Sequence changes in a minibinder against a PqqD family protein

The surface covered by the binder lay along the β-strands and an adjoining helix of a PqqD family protein from Intrasporangium sp. The 71-residue starting minibinder paired its third strand with an exposed target strand and rested its first helix on nearby hydrophobic side chains.

Target sequence: MTDDVVRATPLVDLLEVDDGAVVLIEDGDGARVLKVSAVARTILSLTQGGATLRSIGVELSARFGTPGEETVEAAVSALVEELARQGLVEVQRGG

Starting binder sequence: MKLPSTRLLRKLWKDAEEAAKRLKDKPENASVTIKSEDFGEIEFRYYGAKPKGGVIISANIPAEKLKKLEQ

A model of the two together, with the target as the first chain:
Amino acid sequence: MTDDVVRATPLVDLLEVDDGAVVLIEDGDGARVLKVSAVARTILSLTQGGATLRSIGVELSARFGTPGEETVEAAVSALVEELARQGLVEVQRGG
Amino acid sequence: MKLPSTRLLRKLWKDAEEAAKRLKDKPENASVTIKSEDFGEIEFRYYGAKPKGGVIISANIPAEKLKKLEQ
Repeated sequence: MTDDVVRATPLVDLLEVDDGAVVLIEDGDGARVLKVSAVARTILSLTQGGATLRSIGVELSARFGTPGEETVEAAVSALVEELARQGLVEVQRGG
Repeated sequence: MKLPSTRLLRKLWKDAEEAAKRLKDKPENASVTIKSEDFGEIEFRYYGAKPKGGVIISANIPAEKLKKLEQ
């Protein structure tokens, strides 16, 4: 799990806003528009060239602090999994 | 690429921000419909980790709606 490699997928466009970003991606012949949090936006930046879940956790903890009610690993994994479902990242297992 | 340029995002970002405002305190998988000036009604849905972290609110815009904007 922590050695999985996460890579941001290509975006059509991204607009930074005060509390994150609004992102546009292709969805077949249509589009998907997304509002993502500052934490999610940071994951997209960190994963442009690929990043392990472990390294993402280290960077997010440094920038945003540790989560109070769960482990850093659990929080990062949950968010990365959802970003993958939305088409914003790809995850390569056991890298 | 068949999608319009950055112009599309400039038309949509305020709609996405409004949806985020309305969904801020709602449970996971809640949705809201926003009347977009250029796209008609767009349904945004809250996905992702619960309120302490990465909020992801997304909507699909079908190709039919994108084509109508090209007139």

All structures and outcomes were inferred from computed models of the interface, not measured. Each design was built on the best sequence so far, called the parent sequence, and substitutions were carried forward only where stated. Residues belong to the binder unless assigned to the target.

The first design combined Leu9→Tyr, Tyr47→Leu and Lys52→Asn. Leu9 in the first helix had contacted target Asp13, Leu14, Leu15 and Val22, Tyr47 in the second strand had met target Glu82 and Gln86, and loop residue Lys52 had no steady partner. Predicted affinity was compromised. Tyr9 traded target Leu14 for Leu24, Leu47 and Asn52 only grazed the surface, and Leu8, Ala16 and Phe44 lost hydrophobic contacts. Disturbed packing was a plausible cause, though no substitution was isolated.

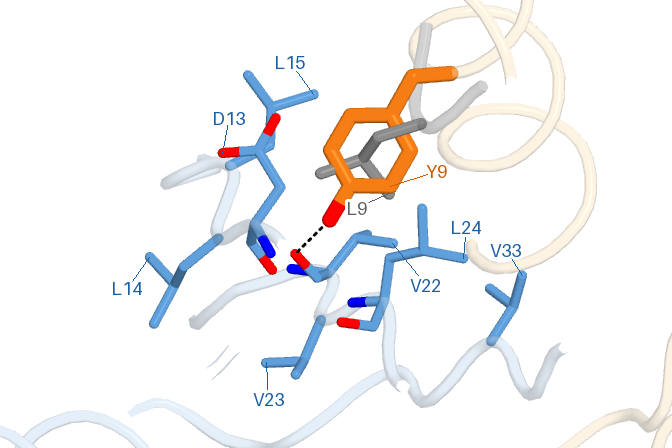
Leu9→Tyr near target Asp13, Leu15, Val22 and Leu24, with the old side chain gray, the new one orange and target residues blue. Each close-up shows one of several predicted models, with close polar atoms joined by dashes; some don't hold up in repeat predictions, and the text doesn't count them.

Ala63→Val enlarged a second-helix residue resting against target Asp29. Applied to the parent sequence, it was binding-neutral in the model. Valine met the same aspartate, which probably offered little to extra hydrophobic bulk.

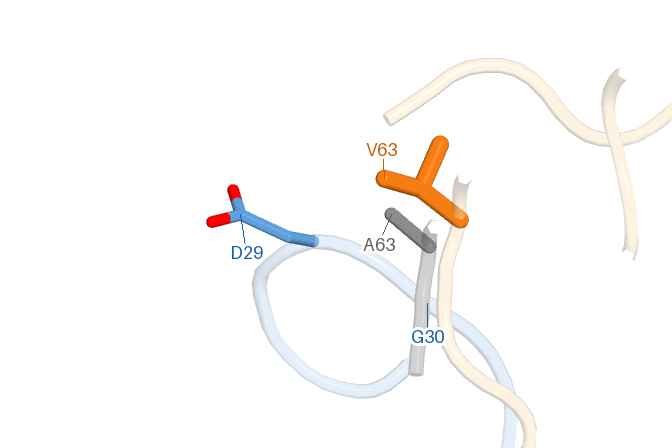
Ala63→Val beside target Asp29 and Gly30.

Ala59→Leu altered a third-strand residue whose backbone hydrogen-bonded to that of target Val33. Owing to this substitution, the modelled complex weakened greatly. Leucine kept the bond and pressed against the valine, but Ala16 and Glu17 lost packing with target Val22 and Lys35, respectively. The larger side chain may have displaced the first helix.

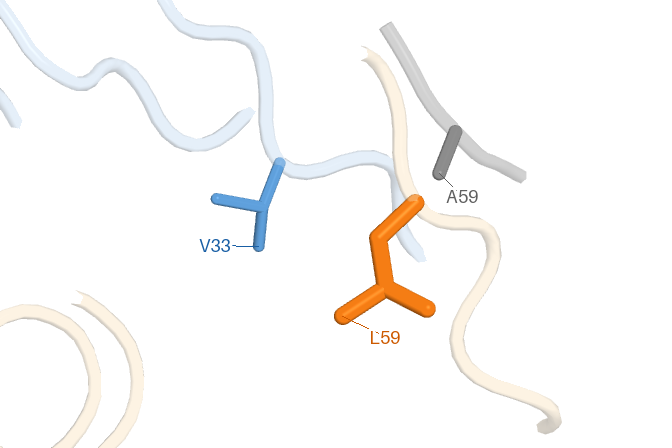
Ala59→Leu with target Val33.

Val55→Ser changed a third-strand residue paired, backbone to backbone, with target Ser37. The design was predicted to bind better and became the parent sequence. Ser55 kept the pairing and added a hydrogen bond from its backbone to target Ser37, while Asn60 lost its bond to target Asp27. A small polar residue may have let this end of the strand settle more closely.

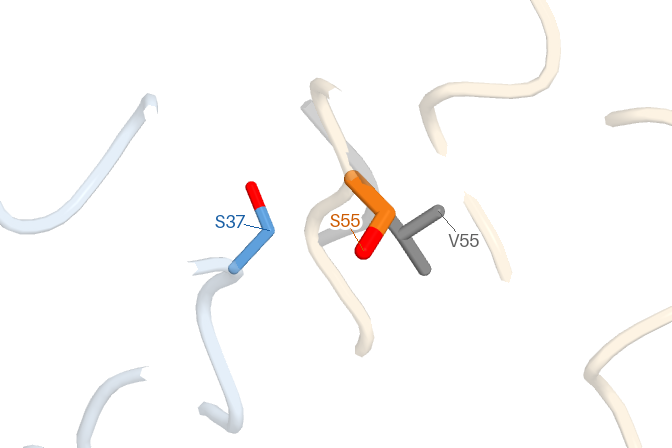
Val55→Ser with target Ser37.

Trp13→Lys, Ser55→Pro and Ile61→Val came together. Trp13 in the first helix had covered target Leu15 and Val22, while Ser55 and Ile61 had paired with target Ser37 and Ala31, respectively. The variant's predicted grip was far looser. Val61 kept its pairing, but Pro55, lacking an amide hydrogen, did not. Lys13 touched target Leu15 and Val17, and Glu17 lost its salt bridge to target Lys35. Broken pairing and reduced hydrophobic cover may both have contributed.

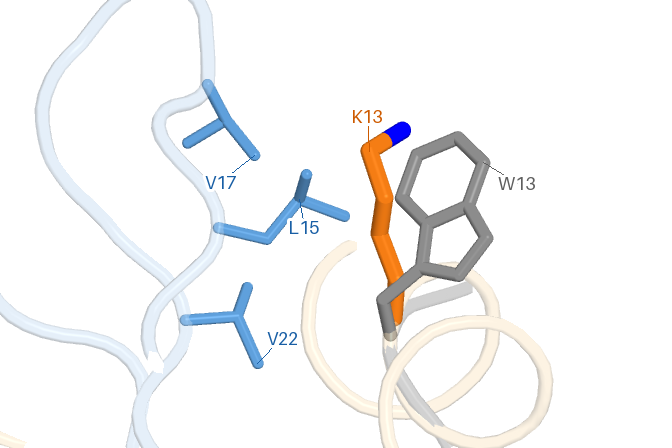
Trp13→Lys near target Leu15, Val17 and Val22.

Asn60→Tyr replaced a third-strand residue hydrogen-bonded to target Arg32. Computed affinity was essentially unaltered. The ring lay against target Asp27 and Gly30, and Ser58 bonded to the arginine instead, suggesting an even exchange.

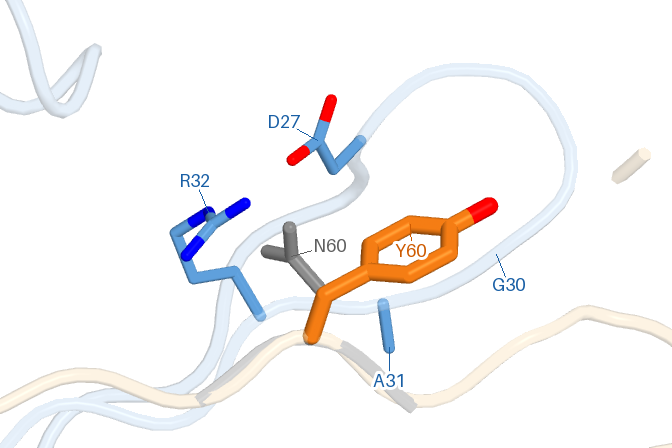
Asn60→Tyr among target Asp27, Gly30, Ala31 and Arg32.

Ile57→Leu reshaped a third-strand residue paired with the backbone of target Lys35. This substitution was predicted to disfavor binding. Leucine retained the pairing and packed against the lysine, but Ile56 lost contact with target Gln86. The strand may have preferred a β-branched side chain here.

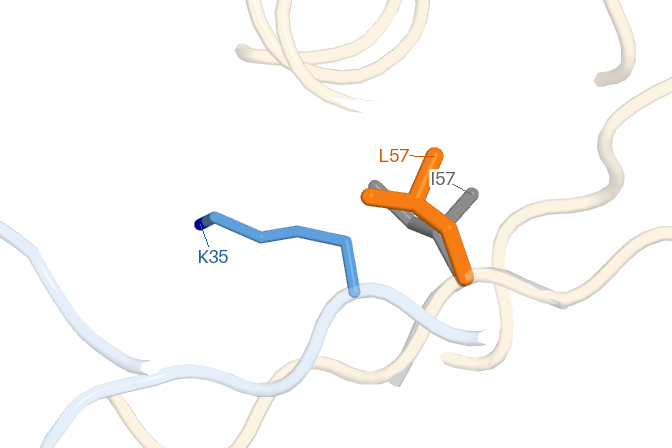
Ile57→Leu with target Lys35.

Lys52→Trp changed a loop residue that had no stable target contact. With it, the modelled complex strengthened, and the design became the parent sequence. Tryptophan lodged among target Val39, Leu60, Phe64, Thr66, Pro67, Ala75, Val76 and Leu79 and hydrogen-bonded to the backbone of target Gly65. Lys50 also gained packing against target Leu79 and Glu82. Burial of the indole in this largely hydrophobic pocket probably explained the gain.

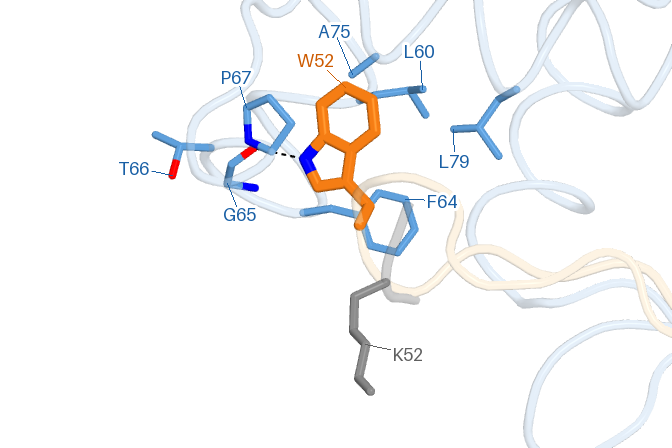
Lys52→Trp, with the old binder laid onto the new pose, near target Leu60, Phe64, Gly65, Pro67 and Leu79.

Asn60→Glu put a charge on the residue bonded to target Arg32. The design was expected to bind on par with the parent sequence. Glutamate formed a salt bridge with that arginine, but repulsion from nearby target Asp27 may have cancelled the benefit.

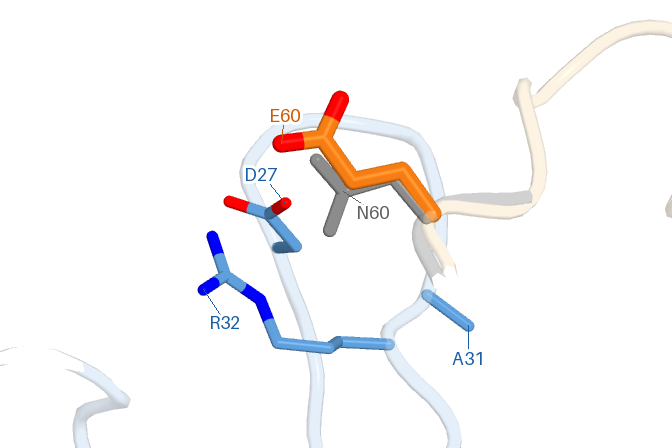
Asn60→Glu near target Asp27, Ala31 and Arg32.

Another design joined Asp15→His, Ile57→Val and Asn60→Tyr. Asp15 in the first helix had no steady target partner, Ile57 had paired with target Lys35, and Asn60 had bonded to target Arg32. The computed grip was tighter, and all three substitutions entered the parent sequence. His15 stayed off the interface, β-branched Val57 kept the pairing, and Tyr60 met target Asp27 and Gly30. Ala20 now reached target Lys35, perhaps because valine left more room. Although Tyr60 alone had been neutral earlier, the gain could not be assigned to one change.

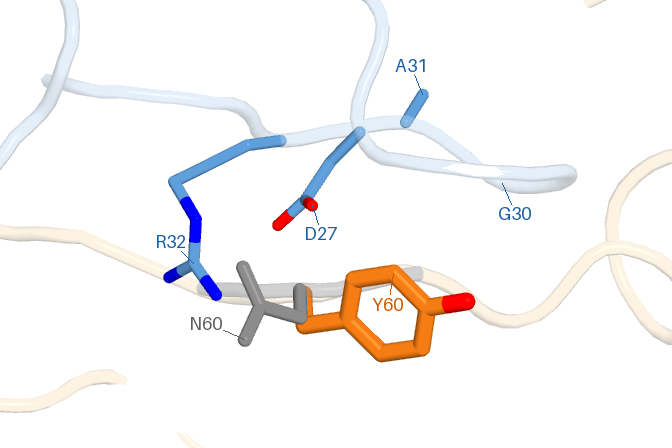
Asn60→Tyr beside target Asp27, Gly30, Ala31 and Arg32.

Met1→Leu replaced the terminal residue, which had brushed target Glu26 and Asp29. Predicted affinity was about the same. Leucine found no lasting contact, consistent with a terminus that contributed little.

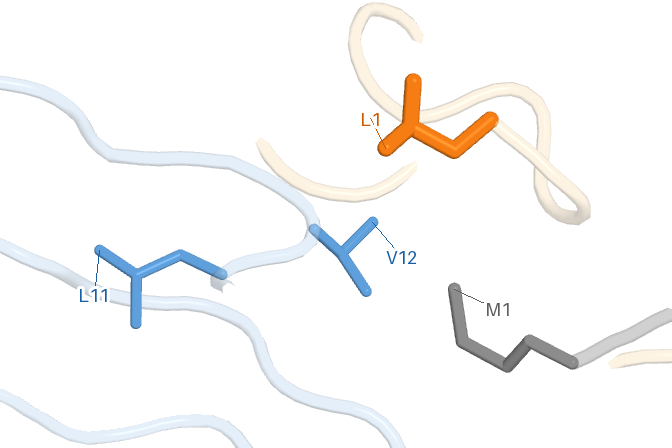
Met1→Leu, with the old binder laid onto the new pose, near target Leu11 and Val12.

Ala49→Pro altered a loop position without a steady target partner. Applied to the parent sequence, it was computed to be binding-neutral. Proline also stayed clear of the target, and the loop apparently tolerated its rigidity.

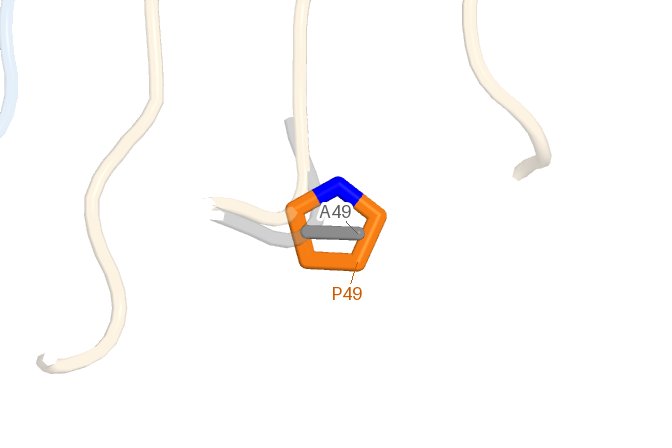
Ala49→Pro, with no target residue close enough to be drawn.

Tyr47→Asn, Lys50→His and Tyr60→Met were combined. Tyr47 had contacted target Glu82 and Gln86, Lys50 had lain on target Leu79 and formed a salt bridge with target Glu82, and Tyr60 had touched target Asp27 and Gly30. Together they weakened the predicted complex sharply. Asn47 hydrogen-bonded to target Glu82, His50 kept the packing without the salt bridge, and Met60 additionally reached target Arg32. Ser55 lost its bonds to target Ser37, so the set may have loosened the strand pairing.

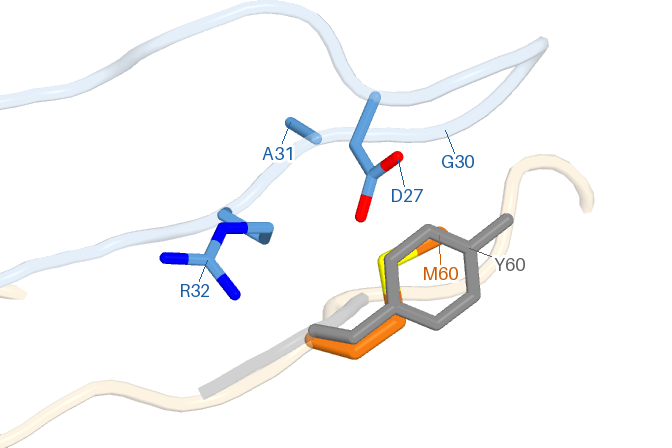
Tyr60→Met among target Asp27, Gly30, Ala31 and Arg32.

Trp52→Asn placed a small polar residue where the indole had occupied the pocket around target Leu60 and Phe64. The model indicated a poorer binder than the parent sequence. Asparagine merely skimmed target Glu70, and Lys50 lost its hold on target Leu79 and Glu82, suggesting that tryptophan had anchored the loop.

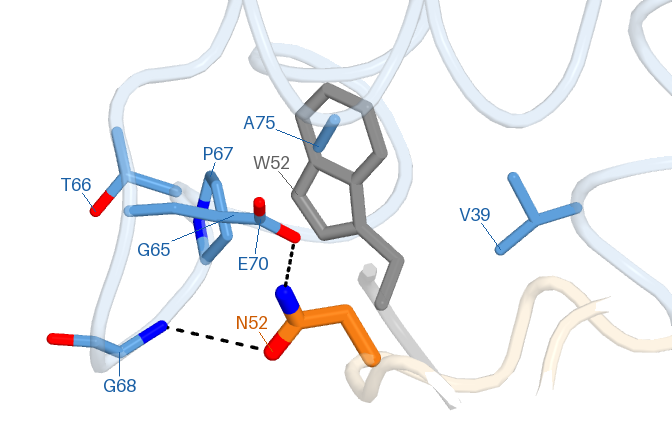
Trp52→Asn near target Val39, Gly65, Pro67, Glu70 and Ala75.

Tyr47→Asn, Lys50→Arg and Trp52→Tyr changed two residues lying against target Glu82 along with the pocket residue. This variant's modelled grip was much looser. Tyr52 reached part of the pocket and hydrogen-bonded to the target backbone, but missed target Phe64 and Leu79. Arg50 disengaged, Asn47 touched only target Gln86, and Ser58 lost its bonds to target Arg32 and Gln86. Several losses along the target helix probably added up.

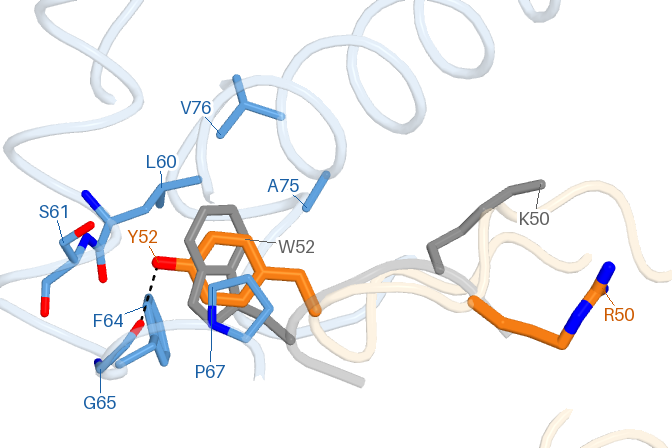
Trp52→Tyr and Lys50→Arg with target Leu60, Ser61, Phe64, Gly65 and Pro67.

Pro4→Ser, Tyr47→Phe and Ala59→Gly were tested together. Loop residue Pro4 had no regular contact, Tyr47 had rested on target Glu82 and Gln86, and Ala59 had paired with target Val33. Expected affinity was little changed. Ser4 remained free, and Phe47 and Gly59 preserved the earlier contacts, although Lys50 lost its salt bridge. The ring at position 47 seemed to suffice without its hydroxyl.

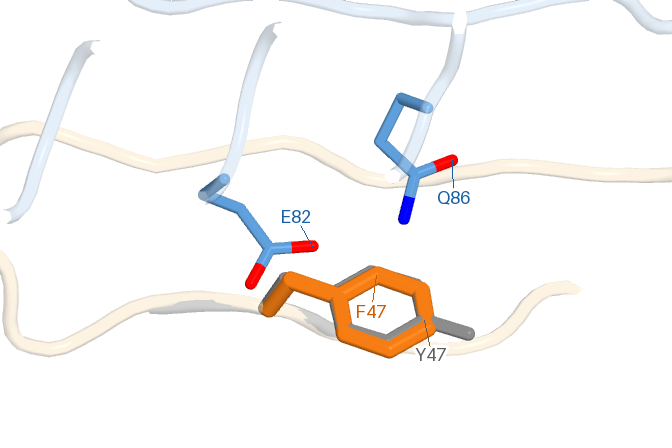
Tyr47→Phe beside target Glu82 and Gln86.

Phe44→Ala came with Pro62→Glu and Ala63→Thr. Phe44 in the second strand had covered target Val33, loop residue Pro62 had grazed target Gly30, and Ala63 had met target Asp29. The combination strongly disfavored predicted binding. Ala44 lost contact, Glu62 remained marginal, and Thr63 hydrogen-bonded to the backbone of target Asp29 and Gly30. Losing the phenyl ring may have outweighed those bonds, though its effect was not isolated.

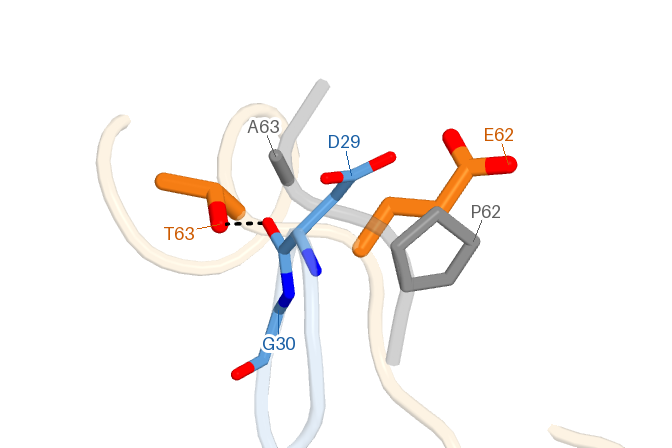
Ala63→Thr and Pro62→Glu near target Asp29 and Gly30.

Gly53→Asp added a side chain at a loop position lightly touching target Ser37. Owing to this substitution, the computed complex weakened. Aspartate made the same faint contact, so the contacts did not explain the result. The loop may have needed glycine's flexibility.

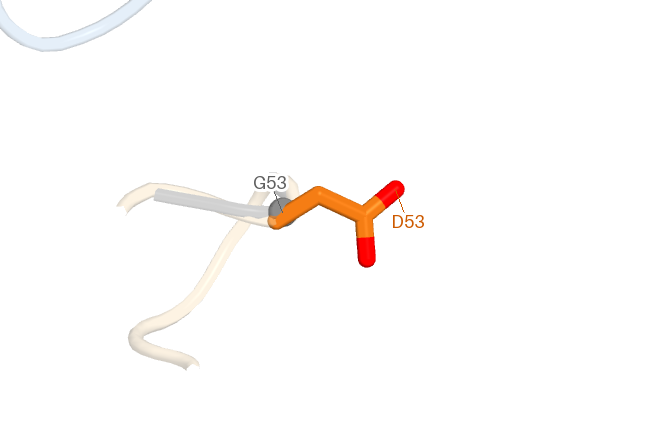
Gly53→Asp, with no target residue near enough to be shown.

Pro51→Gly removed a loop ring resting on target Ala75 and Ala78. The design was predicted to bind about as well as the parent sequence. Glycine made only glancing contacts and Lys50 lost its salt bridge, suggesting that neither the ring nor the bridge was essential.

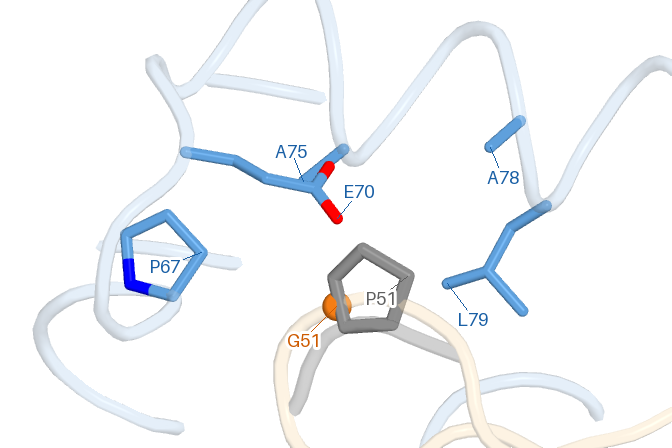
Pro51→Gly near target Pro67, Ala75, Ala78 and Leu79.

The best design overall carried Asp15→His, Lys52→Trp, Val55→Ser, Ile57→Val and Asn60→Tyr. It was predicted to bind far better than the starting sequence, and its interface was modelled with confidence.

Final binder sequence: MKLPSTRLLRKLWKHAEEAAKRLKDKPENASVTIKSEDFGEIEFRYYGAKPWGGSIVSAYIPAEKLKKLEQ

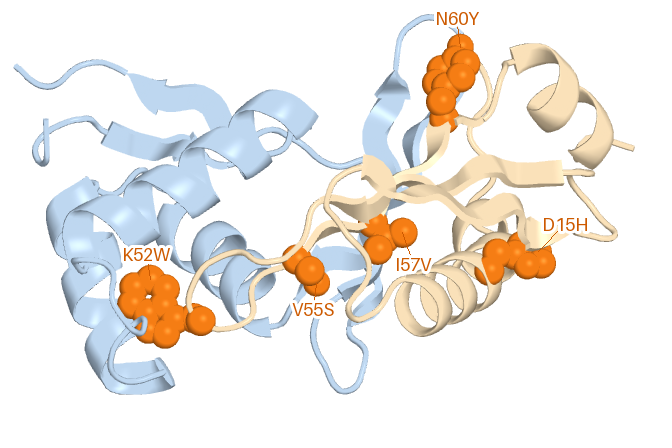
The whole final complex, with the target pale blue, the binder pale orange and side chains that differ from the start as orange spheres.

The predictions favored a binder whose positions 55, 57, 59 and 61 paired with the backbone of target Ser37, Lys35, Val33 and Ala31. That strand fared best with serine at 55, a β-branched residue at 57 and a small one at 59, while position 60 accepted varied chemistry. The clearest side-chain anchor was Trp52 in the pocket around target Leu60, Phe64 and Leu79. Hydrophobic cover from Leu9, Trp13, Phe44 and an aromatic residue at 47 also appeared useful, although that evidence came only from combined substitutions. The models argued against leucine at 57 or 59, lysine or asparagine at 52, aspartate at 53 and probably proline at 55. Salt bridges from positions 50 and 60 seemed to matter less than intact strand pairing and a filled pocket.